Substitutions in a minibinder against a YbgA family protein

The target is a YbgA family protein from Oceanospirillales.

Target sequence: MADIYTSYHALLQHHSRQKYRLMAHHYEGYRELGRYLAQAHDQPLDNVVQHYRERFEYHMAFPATRKSHTNVLQHIFGYLKREIDSASKRDILASIEAYRLGQTSLDVPLTLLDRYIQRFGSDYIRQQSYLNPGLHESDTRSHT

Starting binder, 64 residues: MSERERLRREIRQIRRRAERLEREYDRYEAGGNPGSDSYAEIDAFDERLMSLWQALFALRRALR

Folding the sequences together gives this model.
Amino acid sequence: MADIYTSYHALLQHHSRQKYRLMAHHYEGYRELGRYLAQAHDQPLDNVVQHYRERFEYHMAFPATRKSHTNVLQHIFGYLKREIDSASKRDILASIEAYRLGQTSLDVPLTLLDRYIQRFGSDYIRQQSYLNPGLHESDTRSHT
Amino acid sequence: MSERERLRREIRQIRRRAERLEREYDRYEAGGNPGSDSYAEIDAFDERLMSLWQALFALRRALR
Repeated sequence: MADIYTSYHALLQHHSRQKYRLMAHHYEGYRELGRYLAQAHDQPLDNVVQHYRERFEYHMAFPATRKSHTNVLQHIFGYLKREIDSASKRDILASIEAYRLGQTSLDVPLTLLDRYIQRFGSDYIRQQSYLNPGLHESDTRSHT
Repeated sequence: MSERERLRREIRQIRRRAERLEREYDRYEAGGNPGSDSYAEIDAFDERLMSLWQALFALRRALR
């Protein structure tokens, strides 16, 4: 059996960590690039990486909004619902709702979710790049 | 049956499973209002889909 720990494998793993970033911006990009990588086995790796980066940037150029971020936060909360107590669930949901209503910035619910995910989340969700609070633009910036 | 023929058959089966899963997801999104439990179902579609893409890549590379 061929060794699957190659640069192609690293790119697939990288892509799986980008799911929620792409969901916030342009979710079709997650499926497009996943299908592309699954079919790219016979192309030079440099060409595959270049195409992946170009398409990833294309999809990330679609603006995320307060609504799309709220949707992502709800998805991520789903990974915790069976793992934490009722008081913690209420705190997280209240934080997401405050963000949805425009009462707080994104980093408030995001930081709270990340704290719980690092303790109680699966390896898959812990590795999501979306949980890096420095990567997200305020949705109010898009109103220029 | 040869190893290459077996791999080709596995690739076809997994590709068809991925296509069916994408259609299920599209129907689910078109018809649903997500409740809190439906977020987990959507994410489960994506996790299964990623697993199928990884399997396709590995099998196609094994054919090379």

Every structure and binding outcome described here is computed, not measured in an experiment.

Step 1. D43->S, in the binder's second helix, ranks about level with the starting design, which remains the template, the best design so far and the base for the next substitution. D43 forms a salt bridge with target K19, hydrogen-bonds to target Y20 and H75, and rests against those rings and Y79. The shorter, neutral serine keeps only the bond to Y20 and the contact with Y79, and binder S36 also lets go of target K81. Since these losses make little difference, a negative charge at position 43 appears dispensable.

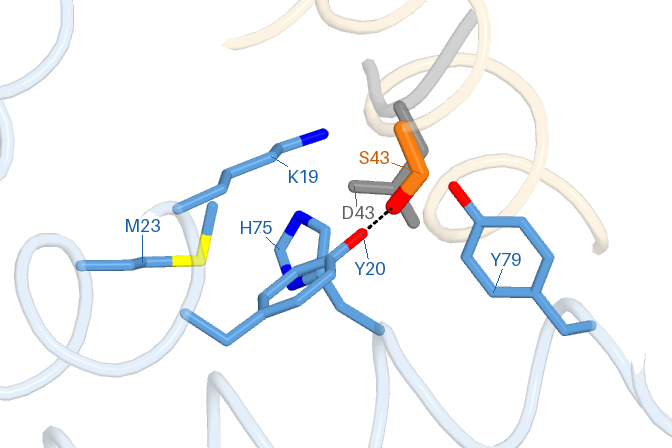
D43->S beside target K19, Y20, H75 and Y79, with the old side chain in gray, the new one in orange and target residues in blue. In every panel, a dashed line is a polar contact in that particular model; the text follows the consensus of the predictions, so the two can differ.

Step 2. R60->N, near the end of the second helix, leaves the prediction essentially unchanged and is not kept. Arginine lies against target H41 and reaches the backbone of target A38 with a hydrogen bond, whereas asparagine retains just the H41 contact. Binder L56 now meets A38, while binder D43 and E47 lose their packing with target Y20 and Y124, respectively. The bond to A38 seems either minor or easily compensated.

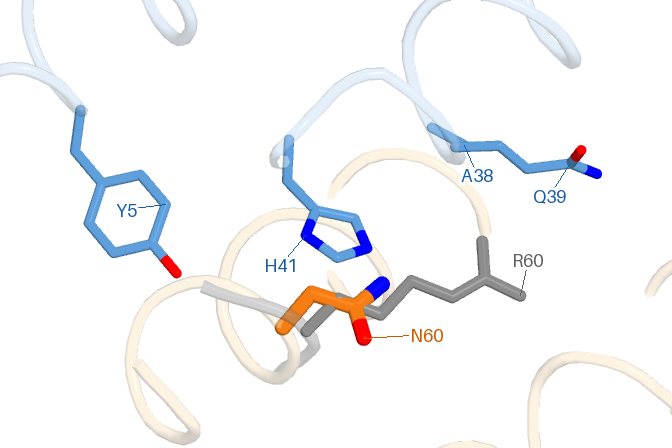
R60->N with target Y5, A38, Q39 and H41.

Step 3. Y25->H, in the first helix, ranks higher and becomes the template. The tyrosine hydrogen-bonds to target Y27 and leans on both Y27 and target R31. Histidine preserves the interactions with Y27 but gives up the packing on R31. Meanwhile binder E22 gains a backbone hydrogen bond to R31, and binder L56 settles against target A38. A smaller ring that can still hydrogen-bond may let the helix sit more comfortably around R31.

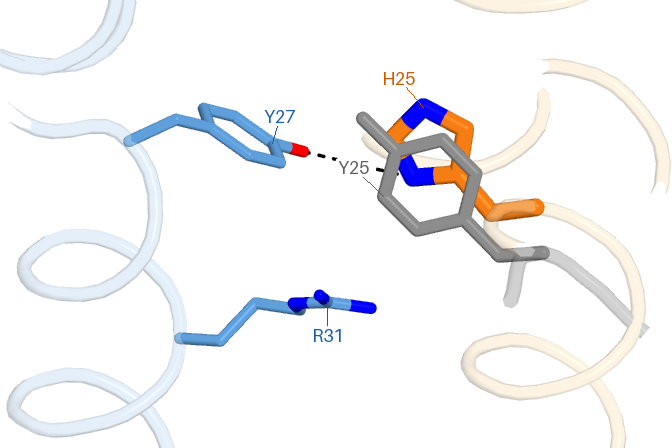
Y25->H with target Y27 and R31.

Step 4. With M50->F, midway along the second helix, the design is predicted to bind better, and the substitution is carried forward. Methionine touches target H15, S16 and Y30. Phenylalanine stays on S16 and exchanges the others for target L12, while binder H25 picks up a hydrogen bond to target R31. A rigid aromatic ring is a good hydrophobic partner for leucine, which may explain the gain, although the adjustment at H25 could contribute too.

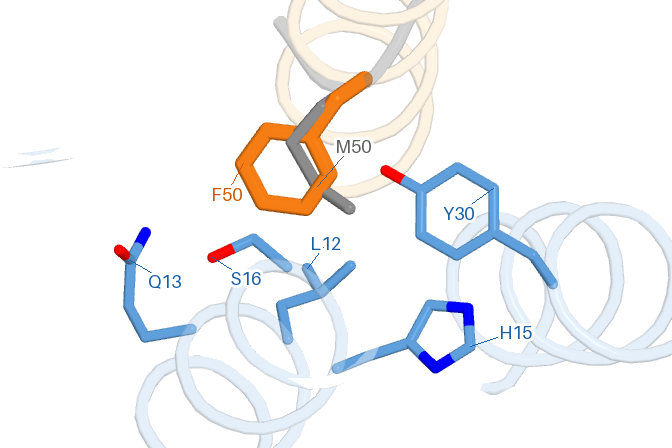
M50->F among target L12, H15, S16 and Y30.

Step 5. D43->H ranks far lower than the template and is dropped. The variant cannot be placed reliably on the target, so there are no new contacts to compare with those of aspartate at target K19, Y20, H75 and Y79. Loss of the charge is an unlikely explanation alone, because serine is tolerated in step 1. More plausibly, the histidine ring is too bulky for a site already lined with aromatic side chains.

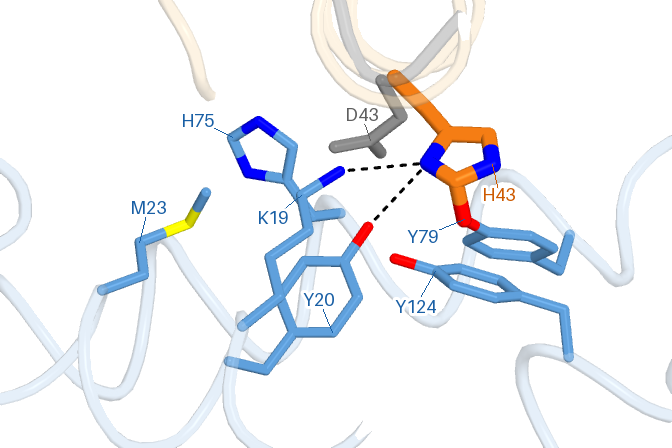
D43->H with target K19, Y20, H75 and Y79.

Step 6. F57->G, in the later part of the second helix, comes out behind in the prediction, so F57 stays. Its ring fits against target Y8, A38 and H41, which glycine only grazes. Added packing between binder E22 and target R35 does not make up the difference. The likely cost is the lost nonpolar surface, and the flexibility of glycine may also weaken the helix.

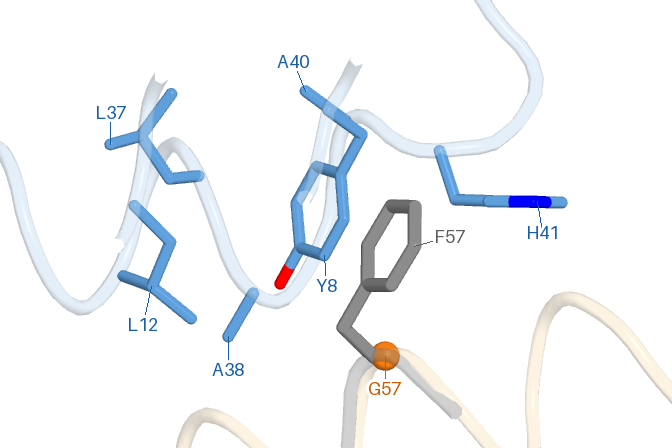
F57->G near target Y8, L12, A38 and H41.

Step 7. E22->L + D46->S + R61->V is predicted to bind much worse and is set aside. In the template, E22 on the first helix lies against target R31 and forms a salt bridge with target R35. On the second helix, D46 pairs with target K19 and hydrogen-bonds to target Y27, while R61 only brushes target Y8 and H41. No dependable complex emerges for the variant. Removing acids that face basic target residues is a plausible cause, but this step cannot divide the loss among the substitutions.

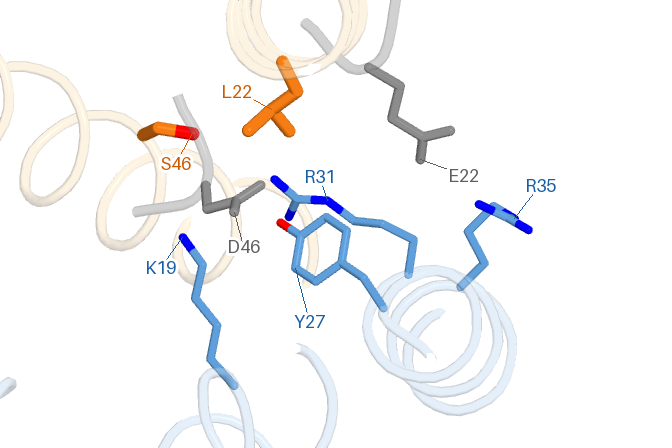
D46->S and E22->L with target K19, Y27, R31 and R35.

Step 8. R61->V alone ranks about the same as the template, which keeps its arginine. Glancing contact with target Y8 and H41 gives way to equally faint contact with target Y5 and H41, so neither side chain does much at the interface. This points to E22->L, D46->S or their combination as the source of the large drop in step 7.

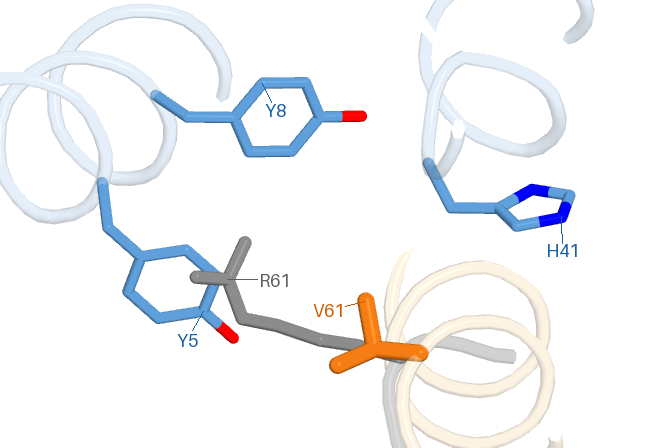
R61->V with target Y5, Y8 and H41.

Step 9. D46->T falls far behind in the prediction and is not kept. Aspartate lies along target K19, pairs with its charge and hydrogen-bonds to target Y27. With threonine, the binder's placement becomes uncertain. Threonine cannot form the salt bridge, and its branching close to the backbone is poorly suited to a helix, so either property could matter. Although binder D43 and D46 both reach K19, the latter may be the more important partner.

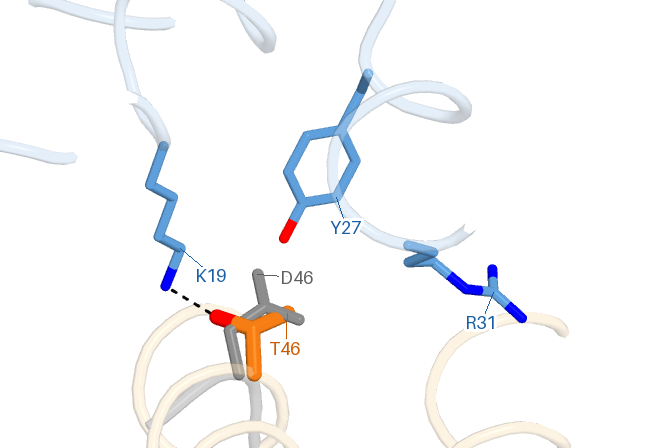
D46->T with target K19, Y27 and R31.

Step 10. A40->F + Q54->E + F57->N, all in the second helix, ranks much lower, and the template stands. Beforehand, A40 has no lasting contact with the target, Q54 just skims target H9 and Q13, and F57 sits on target Y8, A38 and H41. The variant has no trustworthy bound arrangement. Replacing the F57 ring with a small polar amide probably hurts, in line with step 6, but the added bulk at 40 and the new charge at 54 may share responsibility.

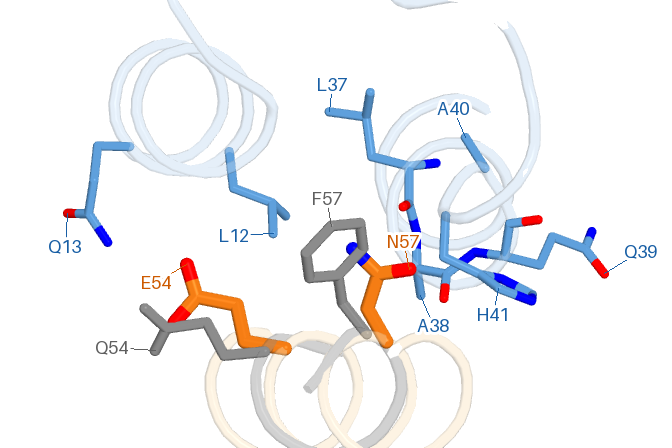
F57->N and Q54->E, with the variant laid onto the template's pose, near target L12, Q13, A38 and H41.

Step 11. For D26->S + D37->I + F50->N, predicted binding is far worse, and none of the substitutions is retained. They remove the acid that links the first helix to target R31, change a second-helix residue that hardly reaches target K81, and replace the ring lying on target L12 and S16. The prediction does not settle on a reliable complex. Losing a salt bridge and hydrophobic packing together could account for this, though their separate costs are unknown.

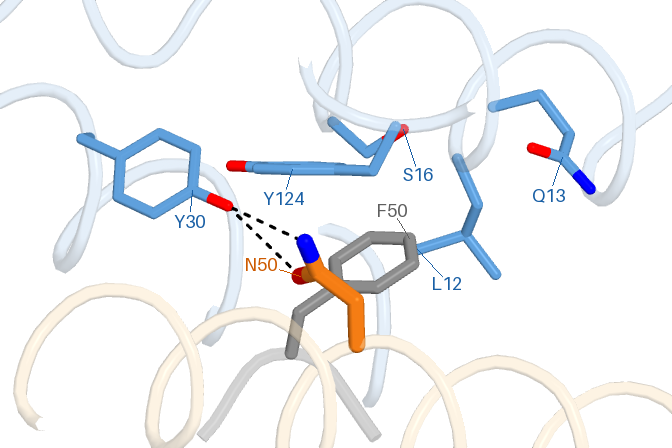
F50->N with target L12, Q13, S16 and Y30.

Step 12. R61->Y comes out ahead in the prediction and joins the template. Where arginine makes only marginal contact with target Y8 and H41, tyrosine rests against target I4, Y5 and H41. Binder D46 also gains contact with target Y30. Since valine changes little at this position, simply removing the positive charge seems insufficient. The benefit more likely comes from a broad ring that can reach the target's nonpolar and aromatic side chains.

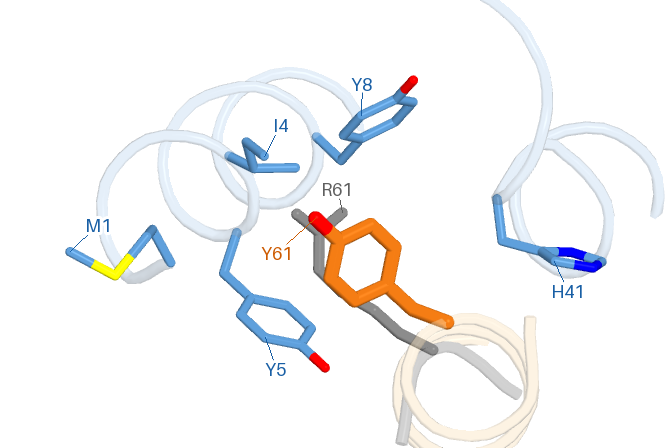
R61->Y with target I4, Y5, Y8 and H41.

Step 13. R23->A + D43->N + R48->E ranks higher, and all three pass into the template. Binder positions 23, in the first helix, and 48, in the second, make no persistent target contact before or after. N43 gives up the salt bridge to target K19, keeps the hydrogen bonds to target Y20 and H75 and the contact with Y79, and adds a bond to the H75 backbone. Elsewhere, binder E29 bonds to H75, binder D37 pairs with target K81 and binder E47 meets target Y124, while binder D46 leaves target Y30. Asparagine is close to aspartate in size but can donate hydrogen bonds as well as accept them, which may suit this site. The other substitutions make the binder less positive, which could help against a surface bearing lysines and arginines. No single substitution can be given the credit.

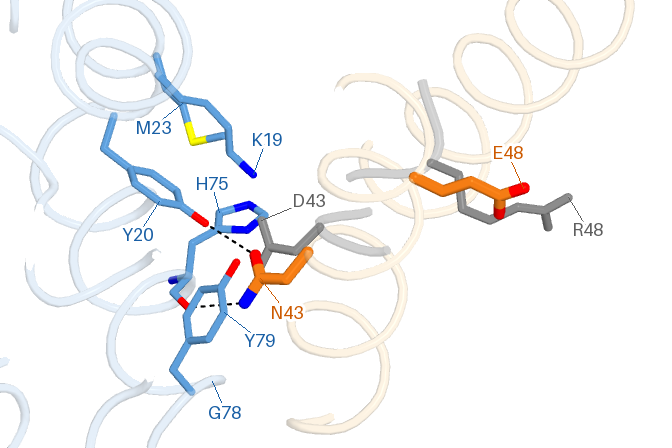
D43->N and R48->E, with target K19, Y20, H75 and Y79.

Step 14. F57->G, now made on the updated template, is predicted to bind worse and is discarded. Phenylalanine here covers target Y8, L12, A38 and H41, while glycine keeps only a trace of contact with A38 and H41. Binder Q54 comes to rest on L12, but binder R60 loses its hydrogen bond to the A38 backbone. The agreement with step 6 suggests that the nearby ring of binder Y61 cannot stand in for F57.

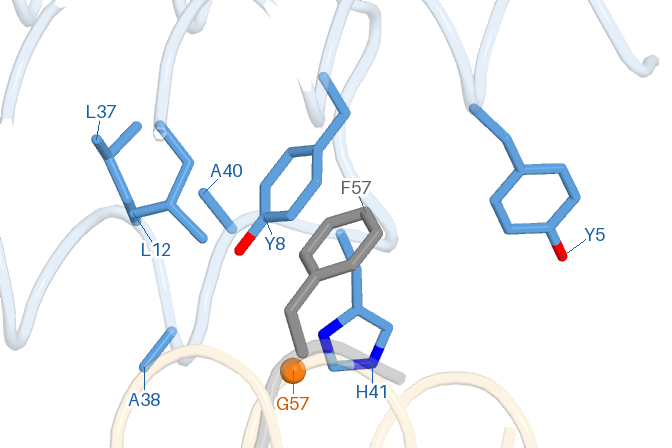
F57->G with target Y5, Y8, L12, A38 and H41.

Step 15. F45->I, in the second helix, makes no appreciable difference to the ranking, and the template keeps F45. Neither side chain holds a contact with the target, which fits a tolerated exchange of hydrophobic residues outside the interface. Binder E29 loses its hydrogen bond to target H75 at no evident cost.

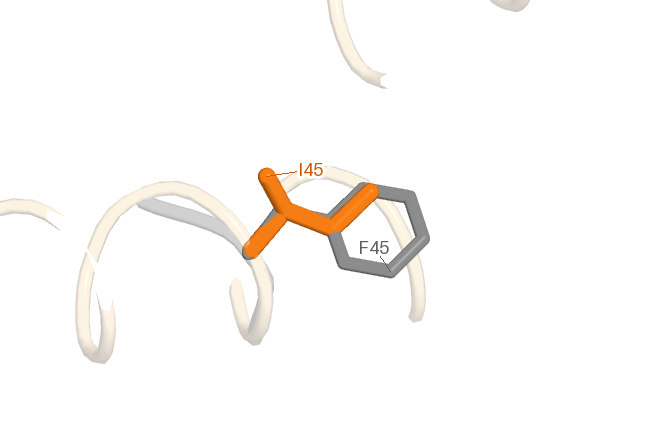
F45->I, with no target residue close enough to be drawn.

Step 16. E22->R ranks far below the template and is rejected. Glutamate forms a salt bridge with target R35 and engages target R31 through packing and a backbone hydrogen bond. The arginine variant gives no credible placement from which to read contacts. Charge repulsion is the natural inference, since a positive side chain replaces a negative one beside the target's arginines.

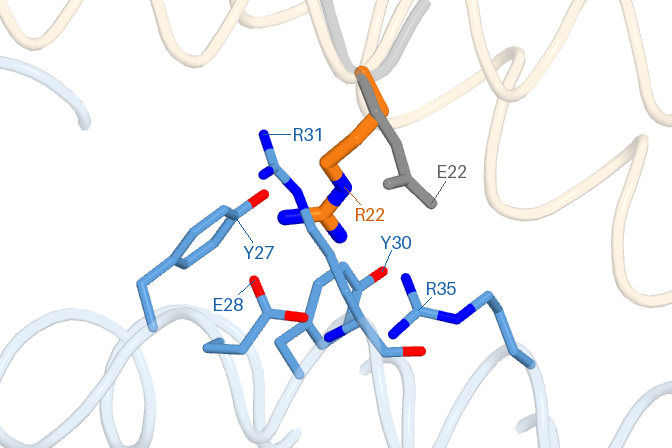
E22->R, with the variant laid onto the template's pose, near target Y27, E28, R31 and R35.

Step 17. With E29->D, in the first helix, the design comes out behind in the prediction, so glutamate stays. E29 hydrogen-bonds to target N71 and H75, whereas aspartate holds no steady contact. A new bond from binder H25 to target R31 does not compensate. The charge is the same and the side chain is one methylene shorter, so reach appears to matter. Because step 15 loses the H75 bond without penalty, the cost may lie in losing N71 or in detaching this position altogether.

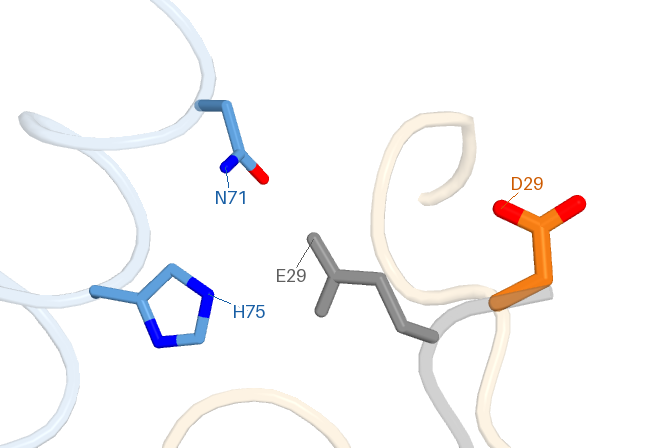
E29->D with target N71 and H75.

Step 18. E29->V + F57->G + A58->E is predicted to bind much worse, leaving the template unchanged. Valine cannot make the hydrogen bonds of E29 to target N71 and H75. Glycine exchanges the packing of F57 on target Y8, L12, A38 and H41 for slight contact with target Y5 and A38. In the second helix, E58 packs against Y5 and makes a backbone hydrogen bond to it, where alanine has no regular contact, and binder H25 bonds to target R31. These additions probably cannot offset losses at 29 and 57, both sensitive in earlier steps, though the effect of A58->E itself is not isolated.

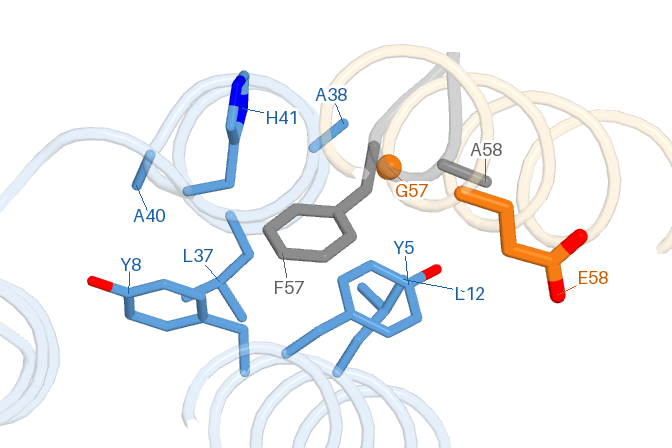
F57->G and A58->E with target Y5, Y8, L12, A38 and H41.

The best design overall is the template from step 13, which ranks far higher than the start and has a confidently predicted interface. It carries R23->A + Y25->H + D43->N + R48->E + M50->F + R61->Y.

Final binder: MSERERLRREIRQIRRRAERLEAEHDRYEAGGNPGSDSYAEINAFDEELFSLWQALFALRYALR

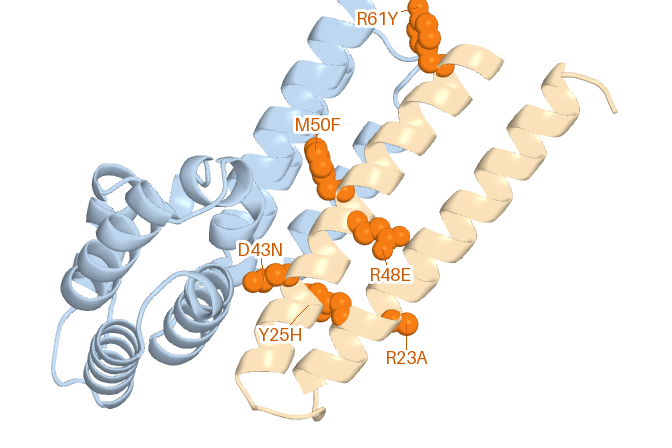
The whole final complex, with the target in pale blue, the binder in pale orange and side chains that differ from the start as orange spheres.

Against this target, the predictions favor acidic side chains opposite its basic ones: binder E22 at target R35 and binder D46 at target K19. Binder D26 and D37 also pair with target R31 and K81, respectively, although neither is tested alone. Around target H75, size and hydrogen bonding seem to count most. Binder position 29 does better with the reach of glutamate, and position 43 suits a compact polar residue, which need not be charged and is asparagine in the best design. At binder position 25, histidine is preferred to tyrosine against target Y27.

Along the second helix, the predictions favor a stripe of aromatic rings: binder F50 on target L12 and S16, binder F57 on target Y8, L12, A38 and H41, and binder Y61 on target H41. Binder W53 lies within this stripe, against target Y30, R31, G34, R35 and A38, but is never varied. Binder positions 45 and 60 tolerate the substitutions tried. The predicted choices to avoid in the binder are a positive charge at 22, a shortened side chain at 29, a bulky ring at 43, a small neutral replacement for the acid at 46, and loss of the ring at 57.